The target was a DUF4440 domain-containing protein from Parapedobacter pyrenivorans.

Target sequence: MIVLTVVTMAMGCNTPNKAVVSEADVTAAVESFREVMLNPDQSAFEALFHEALTYGHSNGLVESQETCIASMVSGKFKFTGLTFSQQTIDIVGNTAIVRHELVGQTHDADKEPGEVHLKVMMVWVQDSGKLRLVARQAVKINS

Starting nanobody, numbered sequentially: DVQLQASGGGSVQAGGSLRLSCVASQNVDSFFSMGWYRQVPGSQRERVALIIDDAILLAGSVEGRFTISRDNAKNSIYLQMNNLKPEDSAVYYCRALGSGSYWGQGTQVTVSS

Predicted starting complex, target first:
């Protein structure tokens, strides 16, 4: 039997869920992400982030899941206000591609308060019945 | 159609305890997140506690004094509030985020000095 490998990616974990990724669930996940970004917490981010996350900042920095969480929790990158608009969600199988415009008030560690206007793409995947952020990239909006 | 029923508010002296309950009309595991918020008249609602999956986030002002928990068998979440202070006085609301954003009716908590 497949006990070894089965397990596989598989079992308990890897039961093929025919659970459909729904737009409503993705919307809820993005809103929860917004709330945690405003009040960072290790465990809350771990519930939202896939362990394979790559998180791209608008300045070109790309962080792993662990590094991104540490940066947010320490206040190295800090939002004091965060608004998403013009959000679209495209679902492809177990994956959701989210795009939105982001306006954020910032107060990163050792920096002056600021404001950013970004276009963001996020990739959410349903893995073992849970939606997790696996990729995010932001770019600055040229005015 | 999701209904949330919050209860357990009341009056208590500073240092006392209260336990708020929020009963959902469906399985609480079906929501992406659930939590407790509070509001003082003239102010915005502020998040007090949040459960995302199995992760818990508490506002700094209540950390060490409040605990949030979930009981799937009773379709409920709870907010245990210990060592209450006058500044904890507010209307408390439960919220569920899933197929939409749903709010319960408020329950008043009043802490007298």
């Amino acid at each position: 039997m497949i006990v070894l490998t089965v397990v596989t990616m598989a079992m308990g974990c890897n039961t093929p869920n025919k659970a459909v990724v729904s737009e409503a669930d993705v919307t809820a996940a993005v809103e929860s992400f917004r709330e945690v970004m405003l009040n960072p917490d290790q465990s809350a981010f771990e519930a939202l982030f896939h362990e394979a996350l790559t998180y791209g900042h608008s300045n070109g920095l790309v962080e792993s899941q662990e590094t991104c969480i540490a940066s947010m929790v320490s206040g190295k990158f800090k939002f004091t206000g965060l608004t998403f608009s013009q959000q679209t969600i495209d679902i492809v199988g177990n994956t959701a591609i989210v795009r939105h415009e982001l306006v954020g008030q910032t107060h990163d560690a050792d920096k002056e308060p600021g404001e950013v206007h970004l276009k963001v793409m996020m990739v959410w995947v349903q893995d073992s019945g849970k939606l997790r952020l696996v990729a995010r990239q932001a770019v600055k909006i040229n005015s | 159609d999701v209904q949330l029923q919050a209860s357990g508010g009341g009056s208590v002296q500073a240092g006392g305890s209260l336990r708020l309950s929020c009963v959902a009309s469906q399985n609480v595991d079906s929501f992406f997140s659930m939590g407790w918020y509070r509001q003082v008249p003239g102010s915005q609602r502020e998040r007090v506690a949040l459960i995302i999956d199995d992760a818990i986030l508490l506002a700094g002002s209540v950390e060490g004094r409040f605990t949030i928990s979930r009981d799937n068998a009773k379709n409920s979440i709870y907010l245990q509030m210990n060592n209450l202070k006058p500044e904890d006085s507010a209307v408390y609301y439960c919220r569920a985020l899933g197929s939409g954003s749903y709010w319960g009716q408020g329950t008043q908590v009043t802490v007298s000095s």

All structures and outcomes described here were computed predictions about the binding interface, not measurements.

## Step 1: Phe32 and Ser99

With leucine in place of Phe32 (CDR1) and aspartate in place of Ser99 (CDR3), the nanobody scored below the starting design, which remained the template. Phe32 had packed against the target's helical Ala28, Ala29, Ser32 and Leu48, while Ser99 grazed its Ala24. The variant could not be placed reliably, but leucine may have covered this largely nonpolar patch less fully.

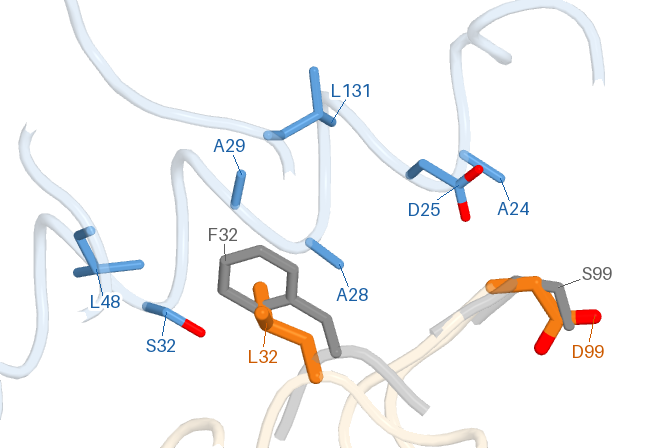
Leucine 32 and aspartate 99 near target Ala24, Ala28 and Leu48, with old side chains gray, new ones orange and target residues blue. Only one of the repeated predictions is pictured each time, with dashes for its possible hydrogen bonds; the text follows the consensus of the predictions, so the two can differ.

## Step 2: Asp53 and Ser99

Serine in place of Asp53 (CDR2), with threonine in place of Ser99, was predicted to impair binding. Asp53 had formed a salt bridge with target Lys130, which neutral serine could not replace. That loss was only a possible cause, as the new binding geometry was uncertain.

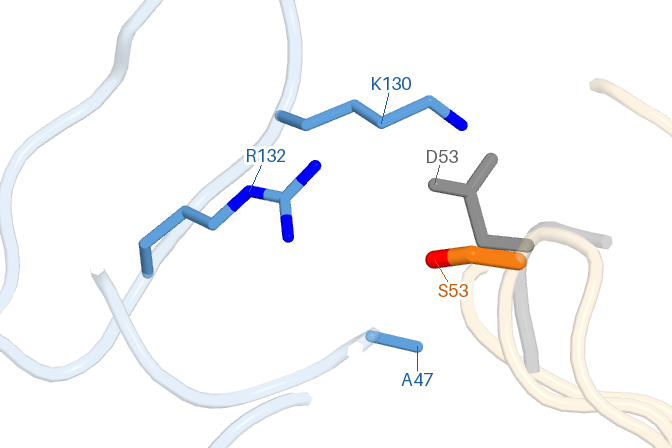
Serine in place of Asp53, near target Ala47, Lys130 and Arg132.

## Step 3: Phe32 and Leu97

Glutamine in place of Phe32 and alanine in place of Leu97 (CDR3) were together expected to hurt. Leu97 had rested against target Ala28 and Glu31. No dependable arrangement emerged, although a polar amide and a lone methyl group plausibly offered that helix less hydrophobic cover.

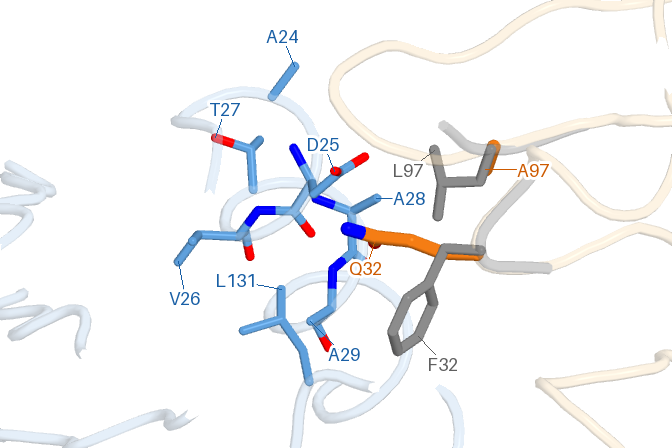
Glutamine 32 and alanine 97, overlaid on the template's pose, near target Ala24, Ala28 and Leu131.

## Step 4: Phe32 and Arg95

The modelled interface deteriorated with leucine in place of Phe32 and isoleucine in place of Arg95 (CDR3). Arg95 had made a salt bridge with target Glu35. The new contacts were unresolved, and losing either the charge or the aromatic ring could have been responsible.

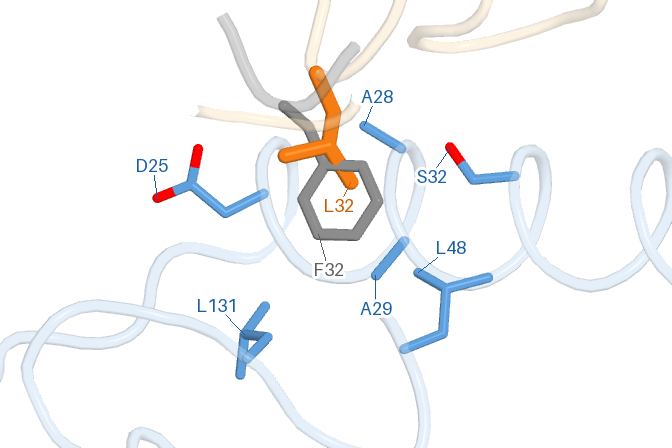
Leucine in place of Phe32, near target Ala28, Ser32 and Leu48.

## Step 5: Ile56 and Arg95

Arginine in place of Ile56 (CDR2), alongside isoleucine in place of Arg95, was predicted to be damaging. Ile56 had only brushed target Asp41. The variant's placement was doubtful, but removal of the charge facing target Glu35 was again a candidate explanation.

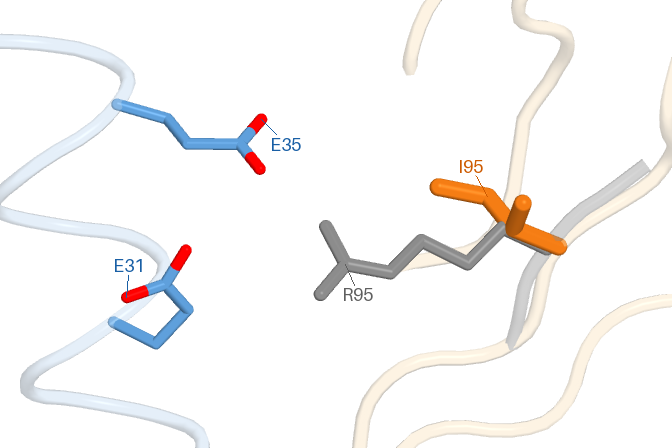
Isoleucine in place of Arg95, overlaid on the template's pose, near target Glu31 and Glu35.

## Step 6: Ile56 and Leu57

Leucine in place of Ile56 and valine in place of Leu57, both in CDR2, were predicted to improve binding greatly, and this variant became the template. Leu56 made no persistent contact. Whereas Leu57 had packed only against target Asp41, the shorter, branched valine also met Ser43 and Ala44 of the adjoining helix.

The salt bridge to target Lys130 passed from the nanobody's Asp53 to Asp54. Framework Arg47 gained a hydrogen bond to the backbone of target Asn39, and Leu97 reached target Ser32. Meanwhile, Ser33 lost its hydrogen bond to that serine, and Ala55 left target Ser43. These shifts suggested that the nanobody had resettled, although neither mutation could be credited alone.

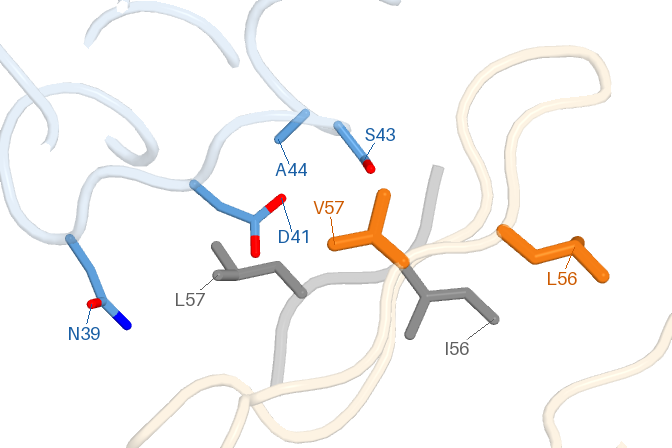
Leucine 56 and valine 57, near target Asn39, Asp41, Ser43 and Ala44.

## Step 7: Val57 and Leu97

A variant with serine in place of Val57 and glycine in place of Leu97 scored far below the new template. Its orientation was uncertain. The mutations probably stripped nonpolar packing from two sites, one around target Ala44 and the other around target Ala28.

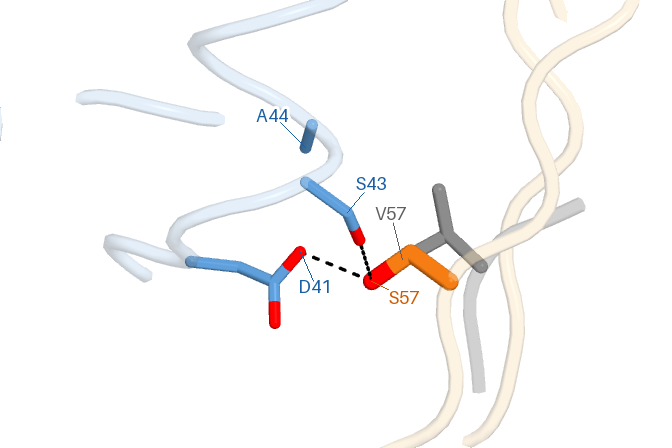
Serine in place of Val57, near target Asp41, Ser43 and Ala44.

## Step 8: Leu58 and Gly98

Tyrosine in place of Leu58 (CDR2) and valine in place of Gly98 (CDR3) were expected to hurt considerably. Leu58 had skimmed target Asp41, and Gly98 target Ala24 and Ala28. Such light contacts did not explain the result, and the variant yielded no trustworthy complex.

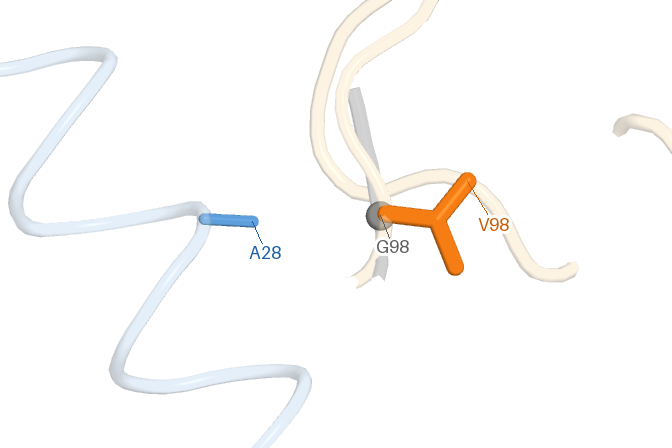
Valine in place of Gly98, near target Ala28.

## Step 9: Ile52 and Gly98

Leucine in place of Ile52 (CDR2), combined with serine in place of Gly98, was predicted to impair binding. Leu52 kept the packing against target Ala47 and Leu48, Ser98 remained marginal, and Ser99 gained packing against target Ala24. The contacts therefore offered no clear cause, though leucine's different branching may have fitted less well.

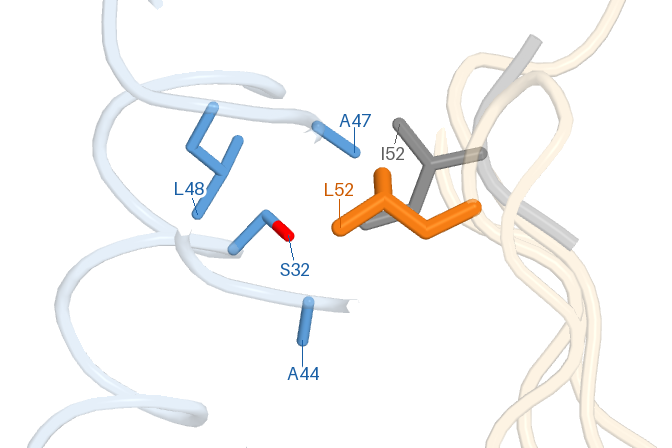
Leucine in place of Ile52, near target Ala44, Ala47 and Leu48.

## Step 10: Asp54 and Ser99

With arginine in place of Asp54 (CDR2) and aspartate in place of Ser99, the modelled interface deteriorated sharply. The salt bridge to target Lys130 disappeared, Arg54 found no stable partner, and Leu97 withdrew from target Ser32. Position 99 still only grazed target Ala24, so charge reversal near the lysine seemed the likelier cause.

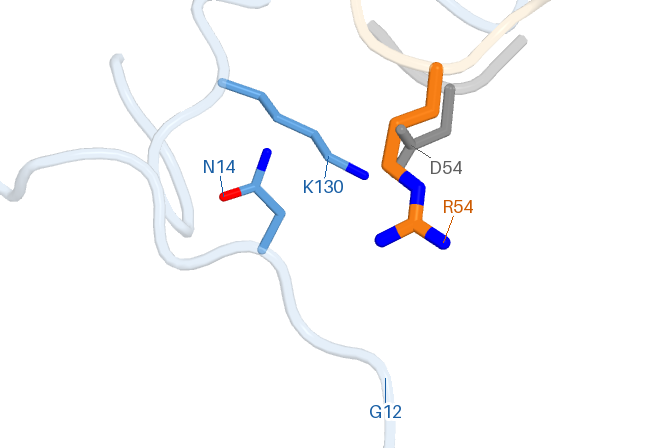
Arginine in place of Asp54, with target Gly12, Asn14 and Lys130.

## Step 11: Phe32 and Val57

Proline in place of Phe32 and leucine in place of Val57 were predicted to be severely damaging. The new contacts could not be assigned. Proline removed the ring from the patch around target Ala28 and may have distorted CDR1, while leucine undid part of step 6.

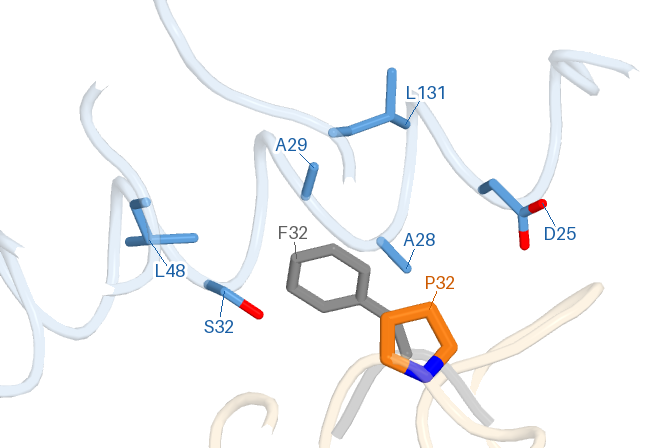
Proline in place of Phe32, near target Ala28, Ser32 and Leu48.

## Step 12: Phe32 and Leu97

Carrying isoleucine in place of Phe32 and phenylalanine in place of Leu97, the nanobody scored far below the template and could not be positioned with confidence. Both original residues had packed against target Ala28 and Ser32. Because the replacements were also hydrophobic, shape probably mattered along this helix.

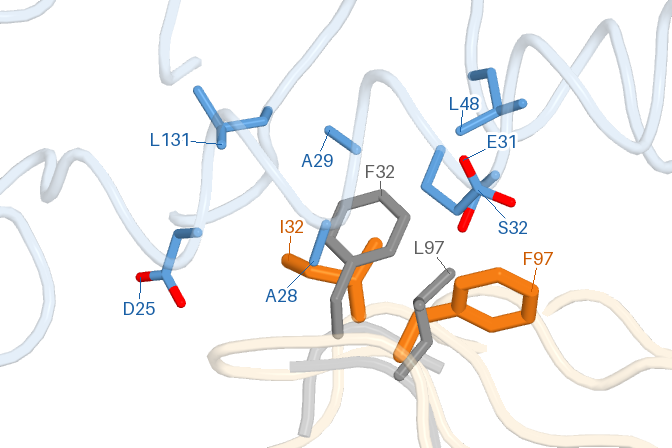
Isoleucine 32 and phenylalanine 97, near target Ala28, Glu31 and Ser32.

## Step 13: Asp53 and Gly98

Serine in place of both Asp53 and Gly98 was expected to help, and the pair entered the template. Position 53 exchanged packing against target Lys130 for light contact with Lys130 and Leu131. Ser98 additionally brushed target Thr27 and Ser99 settled against target Ala24, although framework Tyr37 lost its hydrogen bond to target Glu35. Unlike in step 2, Asp54 now supplied the salt bridge, which may have made the charge at 53 dispensable.

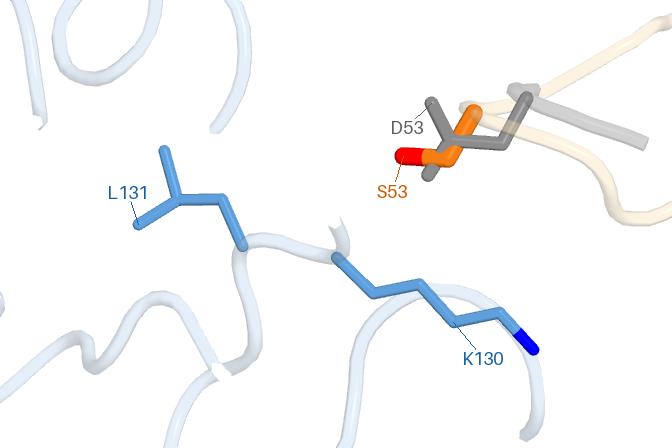
Serine in place of Asp53, near target Lys130 and Leu131.

## Step 14: Ser33 and Ser53

The modelled interface improved with asparagine in place of Ser33 (CDR1) and glutamine in place of Ser53, and both were carried forward. Asn33 restored the hydrogen bond to target Ser32. Gln53 packed against target Lys130 and Leu131, hydrogen bonding through its own backbone to the lysine and also to the leucine's backbone. Ile52 gained contact with target Ala44. The longer amides apparently reached partners that serine could scarcely touch, though their contributions were not separated.

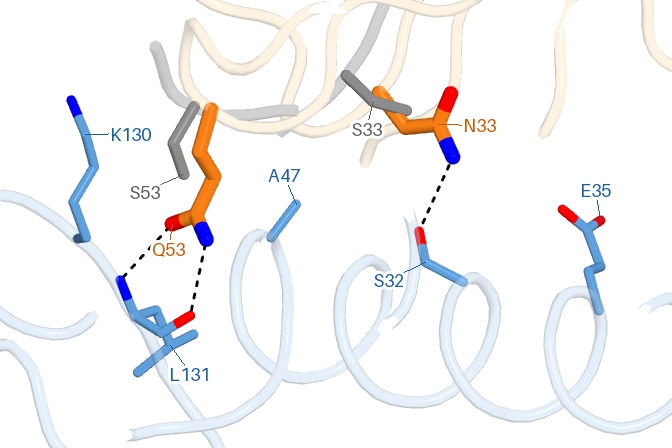
Asparagine 33 and glutamine 53, near target Ser32, Lys130 and Leu131.

## Step 15: Phe32 and Arg95

Tryptophan in place of Phe32 and histidine in place of Arg95 were predicted to impair binding. Trp32 retained most of the packing but missed target Ser32, and Ser99 loosened from target Ala24. The shorter, mostly neutral histidine lost the salt bridge to target Glu35. Framework Arg47 took over that pairing, apparently without offsetting the losses.

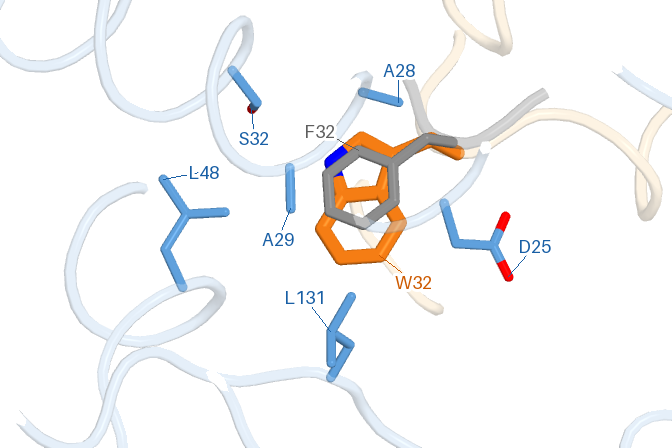
Tryptophan in place of Phe32, near target Ala28, Leu48 and Leu131.

## The resulting interface

The best design was the template from step 14, which scored far above the start and had a confidently predicted interface. Its mutated residues were Asn33, Gln53, Leu56, Val57 and Ser98.

Final nanobody: DVQLQASGGGSVQAGGSLRLSCVASQNVDSFFNMGWYRQVPGSQRERVALIIQDALVLAGSVEGRFTISRDNAKNSIYLQMNNLKPEDSAVYYCRALSSGSYWGQGTQVTVSS

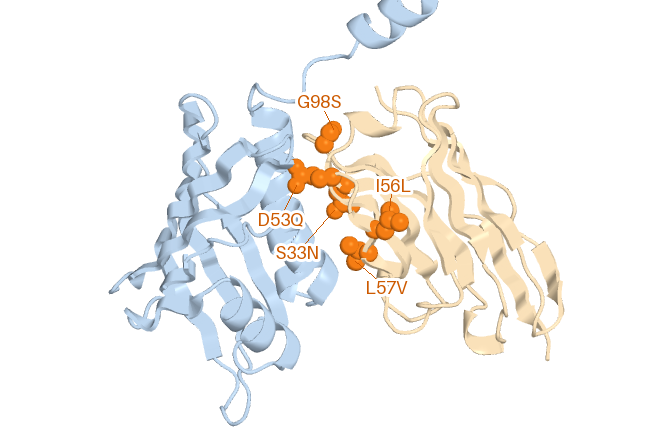
The final complex, with the target pale blue, the nanobody pale orange and mutated side chains as orange spheres.

The predictions favored closely fitted hydrophobic side chains against the target's helices: phenylalanine at 32 and leucine at 97 around target Ala28 and Ser32, isoleucine at 52 against target Ala44 and Ala47, and valine at 57, introduced with Leu56, against target Ser43 and Ala44. Around these, they favored complementary charges, with Arg95 facing target Glu35 and Asp54 facing target Lys130, together with hydrogen bonds from Arg47 and the amides at 33 and 53.

The changes to avoid, as predicted, were replacing Phe32 or Leu97, removing the charge at 95, reversing it at 54, and enlarging positions 58 and 98 together. Since every step paired two mutations, each preference at a single position remained an inference.